Side-chain changes in a minibinder against HsaB

The binder covers a surface of HsaB, the reductase subunit of an actinomycete flavin-dependent monooxygenase, formed by a short helix, the loop after it and several nearby strands. Structures and outcomes alike are computed predictions, untested by experiment.

Target sequence: MIIDAGLDGRALREAFGQFPSGVVAVCAEVAGERIGIAASSFVPLSLDPPLVAVCIQNTSTTWPRLRRSPRIGISVLGEGHDQAVLSLAAKTGDRFAGLLTRTNDGGALFIDGAGLALDTSVQQEVPAGDHRIVVMGVREIHTQVGVAPIVFHRSSLRRLHQEPA

Starting binder sequence: SYYYPIYVRDKDGKEVLLYRFPINPEEEQPSEEEQEELGQKAQAWVTAKANGEDQDVIDDALQAFYELFLDLYLDDLNAN

The predicted pose of the binder on its target:
Amino acid sequence: MIIDAGLDGRALREAFGQFPSGVVAVCAEVAGERIGIAASSFVPLSLDPPLVAVCIQNTSTTWPRLRRSPRIGISVLGEGHDQAVLSLAAKTGDRFAGLLTRTNDGGALFIDGAGLALDTSVQQEVPAGDHRIVVMGVREIHTQVGVAPIVFHRSSLRRLHQEPA
Amino acid sequence: SYYYPIYVRDKDGKEVLLYRFPINPEEEQPSEEEQEELGQKAQAWVTAKANGEDQDVIDDALQAFYELFLDLYLDDLNAN
């Protein structure tokens, strides 16, 4: 029996969770304070110019603080980062407690051990319902070989299947 | 910083830390009943995995745990 899900927010989150995604940390250091969120809405957008996007809730109290930084670091989180995802997504408390990070001269903050780190600056914010699409220009790219990504699917942190040798 | 730990018992009955995550103790916390329910769901997932249950059973238990965990303690990752 297939039960039709309504269009309320919980039902939509459950339905949208059928789409698998990565998880990124979107972080900066502003006036000595580390600021960040965890997001599943990351999109590699354009090669020329090099652009990415992240969707951020209009009600986010973190985004206005992040937006003050000239540069924002995006870290694509790997299989060793379950705790980092949980901490950065926490409703309360110090999101960076116990996390190893580094900050560059522009204020972009990166989570250590990520397979991909992007130094970005905001180009445009596009209203889209209860969110905004934040379009960011990619200024520098750093990669780390051998870091498998964490997958977000059905509200859960999962791993890619690895074939036996 | 203040942390909320989630403990489970492994196959030998030993208590093991599954997760800890930051909290602000000055803000309202989930009820004792909600915290107990979360622990029960965490345990169900770990037990299903340890017993070698079918993957569908393990996945459903994992989803039930994360759905409650996100609801009680985390921002909604699907919306960020």

The 80-residue binder meets this surface with two strands, its second helix and its C-terminal tail. Each round makes changes to the best design so far, and they are carried forward only where stated.

In round 1, aspartate in place of Leu72 is predicted to make binding far weaker. This second-helix leucine only grazes target Lys91, yet the variant cannot be placed reliably on the target. That contact does not explain the loss; the leucine may support the binder's own fold.

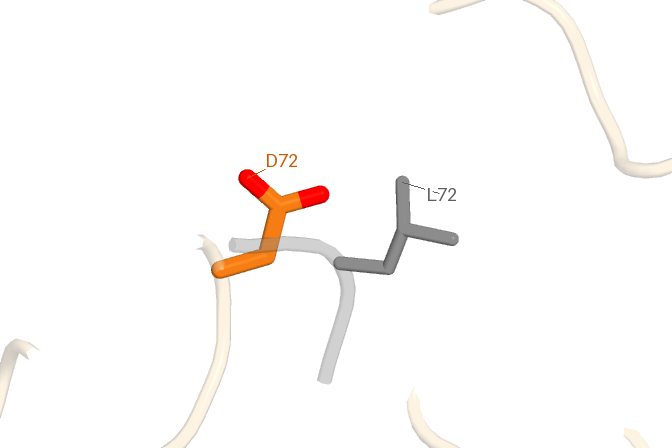
Aspartate in place of Leu72, with the old side chain gray and the new one orange; target residues, blue in other close-ups, are too distant to appear. Each close-up shows one of several predicted models, with close polar atoms joined by dashes; only those that persist from model to model count as bonds in the text.

In round 2, the binder carrying proline in place of Asp76 falls far behind in predicted binding. The aspartate, in the tail, forms a salt bridge with target Arg13, whereas the variant has no dependable pose. Losing the charge or restricting the backbone may be costly in this particular design.

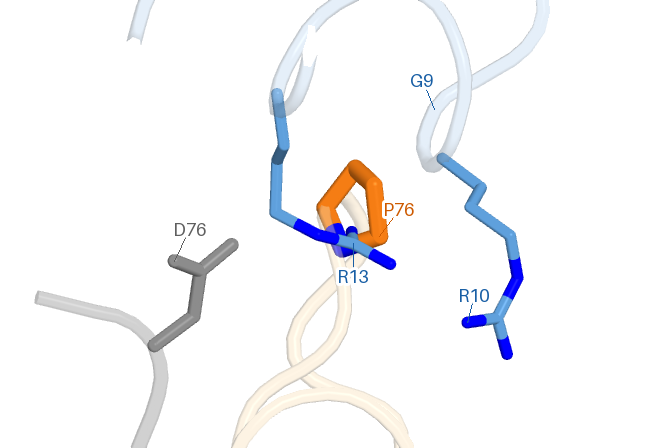
Proline in place of Asp76, overlaid on the earlier pose, with target Gly9, Arg10 and Arg13.

Round 3, tyrosine in place of Glu67 with methionine in place of Asn78, leaves predicted binding about the same. Helix position 67 exchanges a like-charge approach to target Glu14 for a hydrogen bond to target Arg10, and the methionine rests on target Phe16. These plausible contacts bring no net gain.

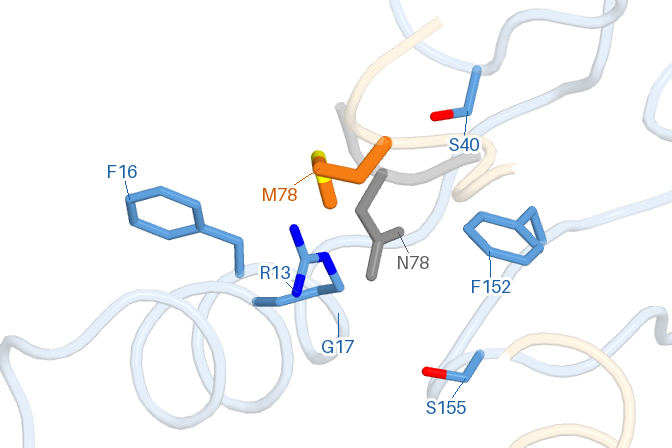
Methionine in place of Asn78, with target Arg13, Phe16 and Phe152.

In round 4, the modelled complex with aspartate in place of Asn78 is likely no tighter or looser. Several glancing contacts give way to packing against target Phe152, which offers the new charge no partner.

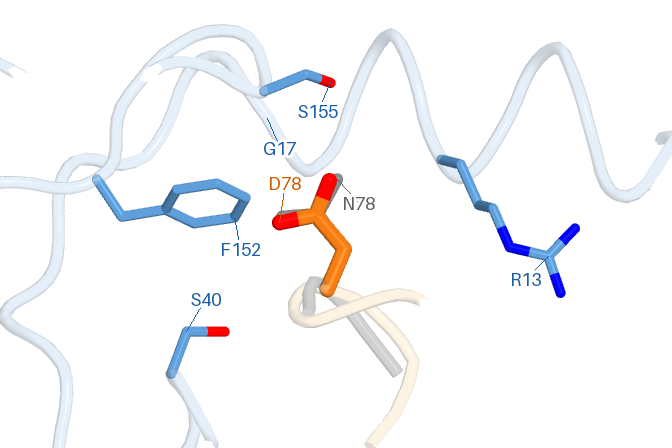
Aspartate in place of Asn78, with target Arg13, Ser40 and Phe152.

In round 5, aspartate in place of Asn24 and proline in place of Asp76 would, on this prediction, weaken binding greatly. Beforehand, the backbone of loop residue Asn24 hydrogen-bonds to target Thr92 and Asp76 pairs with target Arg13; afterwards, the binder's placement is uncertain. The proline alone has a similar effect, so position 24 cannot be judged.

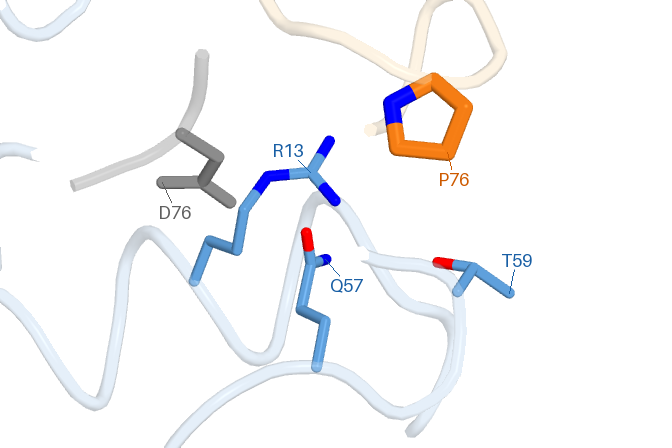
Proline in place of Asp76, overlaid on the earlier pose, with target Arg13, Gln57 and Thr59.

In round 6, the binder carrying phenylalanine in place of Leu70 far outperforms the best design so far in predicted binding. This helix position shifts its packing from target Ser155 to target Phe152, and binder Asp59 gains packing against target Arg158. The larger ring probably benefits from reaching an aromatic partner. The change is kept.

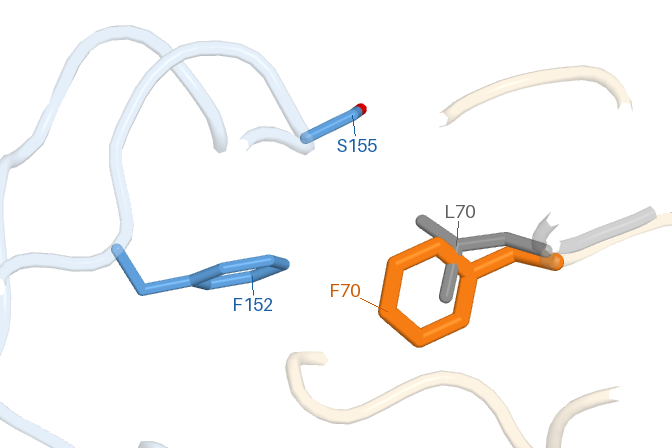
Phenylalanine in place of Leu70, with target Phe152 and Ser155.

Round 7, histidine in place of Tyr19, is a large predicted regression. The tyrosine, on the second strand, lies against target Leu86, while the variant finds no convincing pose. A smaller, more polar ring may cover that leucine poorly.

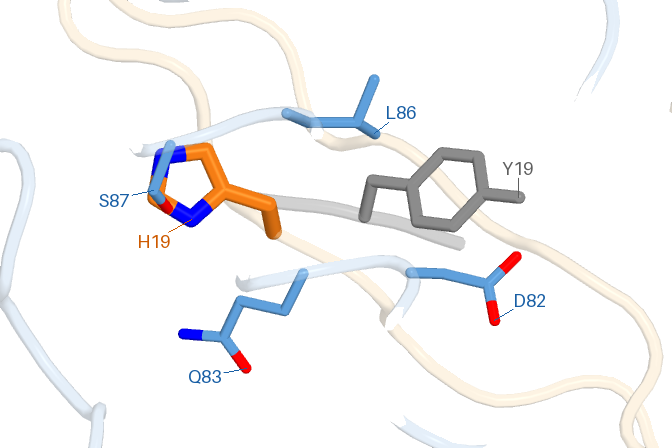
Histidine in place of Tyr19, with target Asp82, Gln83, Leu86 and Ser87.

In round 8, the complex with phenylalanine in place of Tyr3, isoleucine in place of Phe21 and proline in place of Asp76 is expected to be much tighter. On the first strand, Phe3 packs against target Ala97, whose backbone the tyrosine hydrogen-bonds. Ile21 reaches target Leu86, whereas Phe21 only skims target Gln83. Pro76 gives up the salt bridge and lies lightly by target Ala38 and Gln57, while binder Leu77 gains contact with target Val85. All three changes are kept, though none can be credited alone. The proline's effect apparently depends on the surrounding sequence.

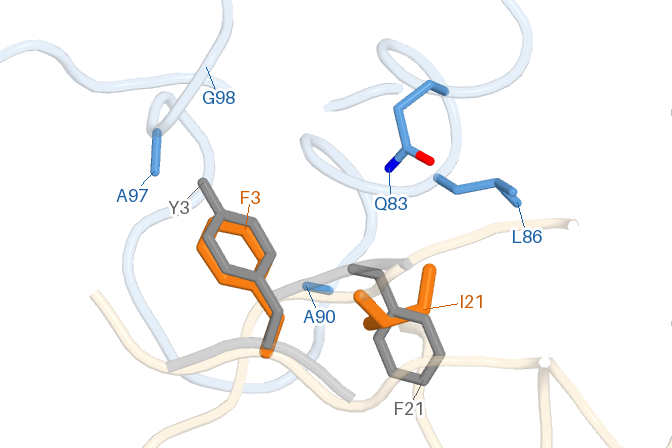
Isoleucine in place of Phe21 and phenylalanine in place of Tyr3, with target Gln83, Leu86 and Ala97.

In round 9, valine in place of Phe3, isoleucine in place of Leu74 and tryptophan in place of Asn78 are predicted to make binding far weaker. Val3 loses target Ala97, while Ile74 retains target Leu86 and Ala89. Unlike the loosely engaged asparagine, the tryptophan covers target Ala38, Val85 and Phe152, possibly competing with binder Leu77. The individual effects are not separable.

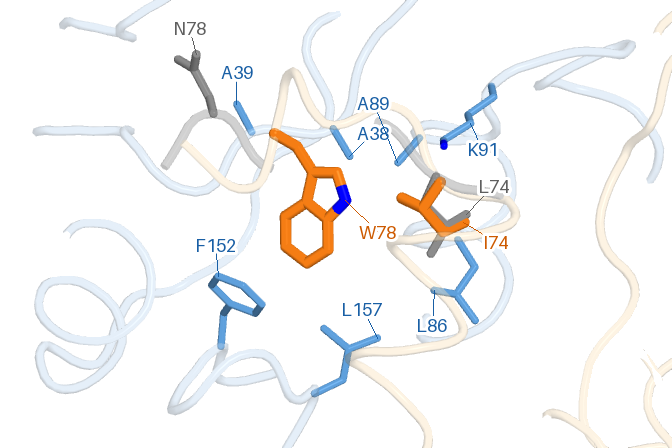
Tryptophan in place of Asn78 and isoleucine in place of Leu74, with target Ala38, Leu86, Ala89 and Phe152.

In round 10, the binder carrying alanine in place of Arg20, glycine in place of Glu67 and tyrosine in place of Leu77 performs far worse in predicted binding, with no reliable pose. Beforehand, the Arg20 backbone bonds to target Gln83, Glu67 brushes target Ser155, and Leu77 nestles among target Val23, Ala38, Ala39, Val85 and Phe152. Tyrosine may crowd that site, or glycine may loosen the helix.

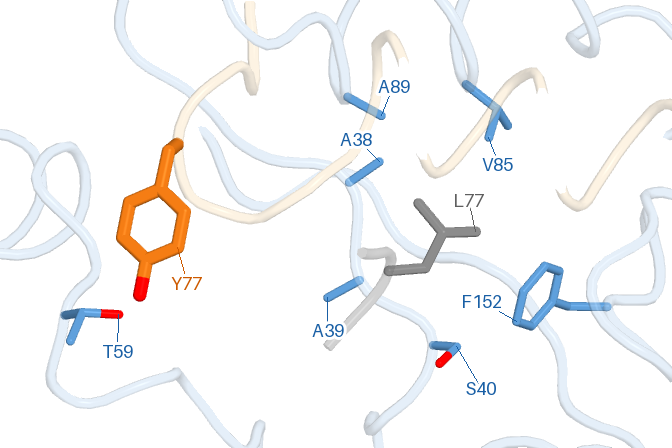
Tyrosine in place of Leu77, overlaid on the earlier pose, with target Ala38, Val85 and Phe152.

Round 11, phenylalanine in place of Tyr73 with aspartate in place of Asn78, is a steep predicted decline. Position 73, at the helix end, loses its backbone hydrogen bond to target Lys91, although Asp78 gains a bond to target His131. Round 4 casts suspicion on Phe73, but it tests the aspartate in a different background.

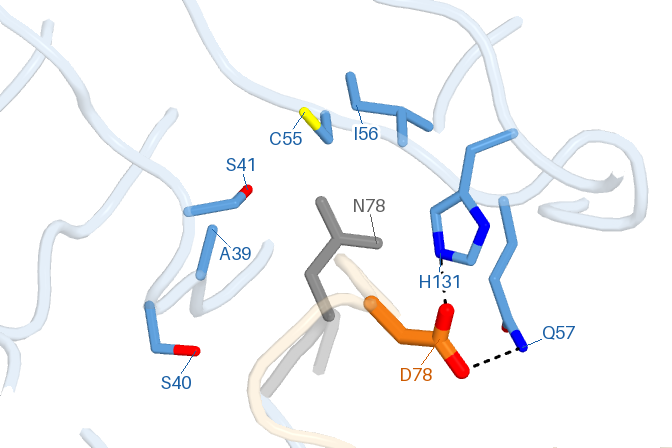
Aspartate in place of Asn78, with target Ser40, Gln57 and His131.

In round 12, the modelled complex with glutamate in place of Gln63 and proline in place of Leu77 is likely looser. Helix position 63 turns a hydrogen bond with target Arg154 into a salt bridge. Pro77 keeps target Val23 and Phe152 but loses target Ala38 and Val85. Incomplete filling of this nonpolar site may outweigh the new ion pair.

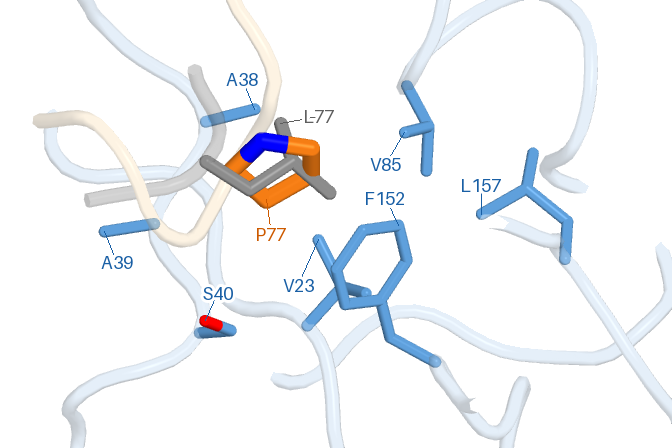
Proline in place of Leu77, with target Val23, Ala38, Val85 and Phe152.

In round 13, glutamate in place of Asp75 would, on this prediction, make little difference to binding. This tail position keeps its backbone bond to target Ala89 and its packing against target Lys91, but loses the salt bridge to target Arg95. New contacts from binder Asn78 and Asn80 may compensate.

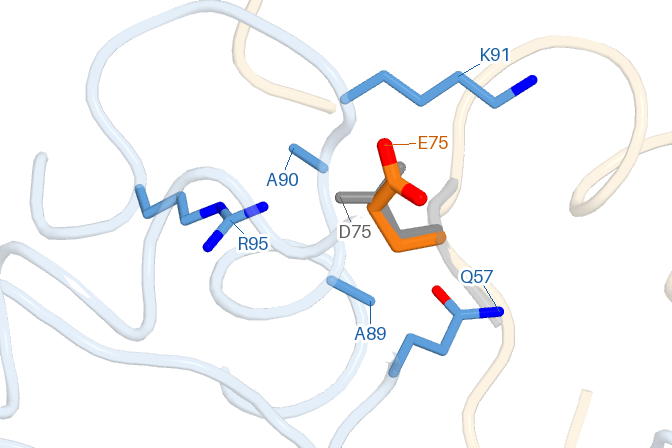
Glutamate in place of Asp75, with target Ala89, Lys91 and Arg95.

In round 14, the binder carrying alanine in place of Leu62 outperforms the best design so far in predicted binding. The leucine presses on target Ser156 and Arg158; the alanine scarcely reaches that serine, and binder Tyr66 regains contact with target Ser155. Less bulk may let the helix settle more comfortably. The change is kept.

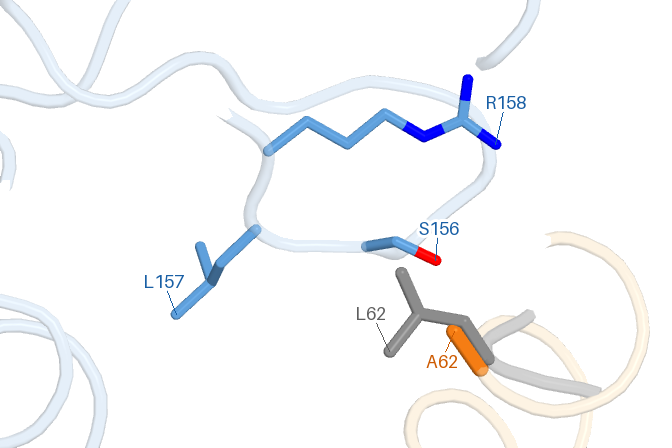
Alanine in place of Leu62, with target Ser156, Leu157 and Arg158.

Round 15, threonine in place of Ala79, brings essentially no predicted change. This tail position trades a faint contact with target Phe16 for packing against target His131, apparently to little effect.

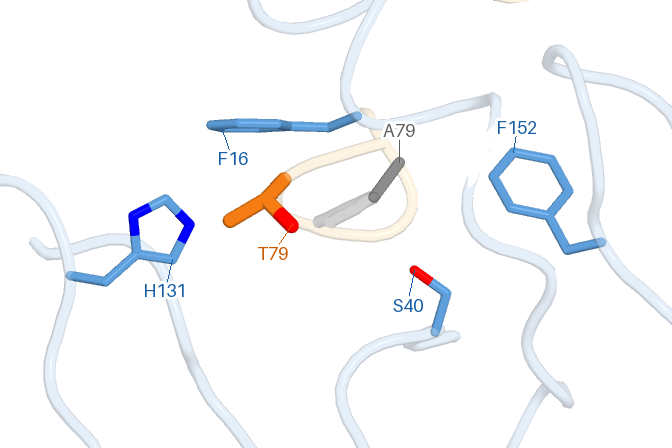
Threonine in place of Ala79, with target Phe16 and His131.

In round 16, the complex with leucine in place of Phe69 and aspartate in place of Asn80 is expected to be tighter. Leu69 keeps the helix's contact with target Leu86, and residue 80 remains marginal. Binder Leu74 gains target Ala90 and binder Asn78 bonds to target Ser40, while binder Leu77 loses its backbone pairing with that serine and its contact with target Val85. The gain may reflect this reseating of the tail. Both changes are kept.

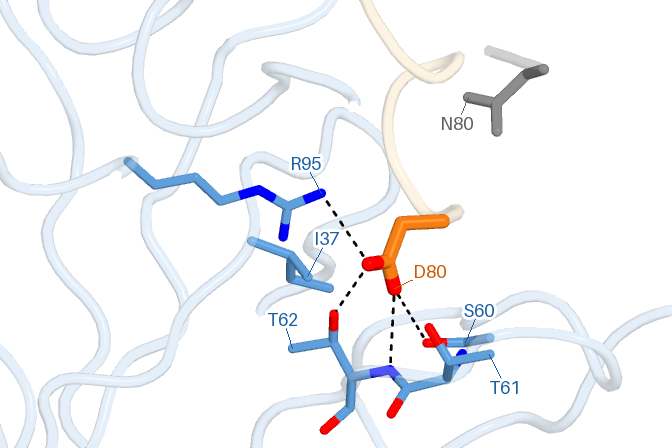
Aspartate in place of Asn80, with the old binder overlaid on the new pose, near target Ile37 and Ser60.

In round 17, phenylalanine in place of Tyr19 and asparagine in place of Asp80 are predicted to leave binding about the same. Phe19 loses a hydrogen bond to target Asp82 but still covers target Leu86, and Asn80 gains bonds to the target backbone at Ala38 and Gln57. The ring at position 19 may matter more than its hydroxyl, although the two changes could offset each other.

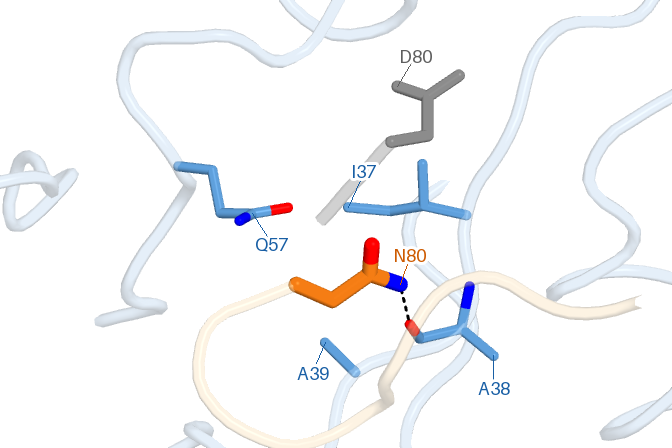
Asparagine in place of Asp80, with the old binder overlaid on the new pose, near target Ala38 and Gln57.

The best design overall is that of round 16, which carries Phe3, Ile21, Ala62, Leu69, Phe70, Pro76 and Asp80. Its interface is confidently modelled, and its predicted binding is far better than that of the start.

Final binder sequence: SYFYPIYVRDKDGKEVLLYRIPINPEEEQPSEEEQEELGQKAQAWVTAKANGEDQDVIDDAAQAFYELLFDLYLDPLNAD

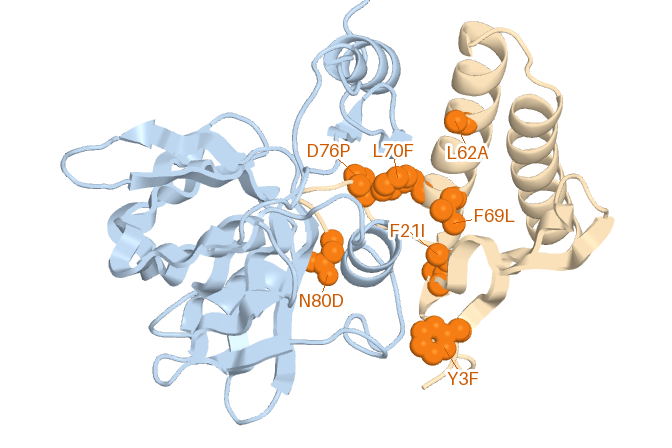
The whole final complex, with the target pale blue, the binder pale orange and side chains that differ from the start as orange spheres.

The predictions favor nonpolar coverage of two target patches. Around target Leu86, they favor a six-membered aromatic ring at binder position 19, alongside aliphatic side chains at 21, 69 and 74. Around target Phe152, they favor phenylalanine at binder position 70, the clearest single gain, and leucine at 77. Along target residues 154 to 158, they favor a small side chain at binder position 62, with binder Asp59, Asp60 and Gln63 meeting the arginines and Tyr66 packing nearby. They disfavor aspartate at binder position 72 and histidine at 19. Less certainly, since these come with other changes, they disfavor valine at 3, phenylalanine at 73, tyrosine or proline at 77 and tryptophan at 78. Proline at 76 suits only some backgrounds, and an added hydrogen bond or salt bridge does not assure a predicted gain.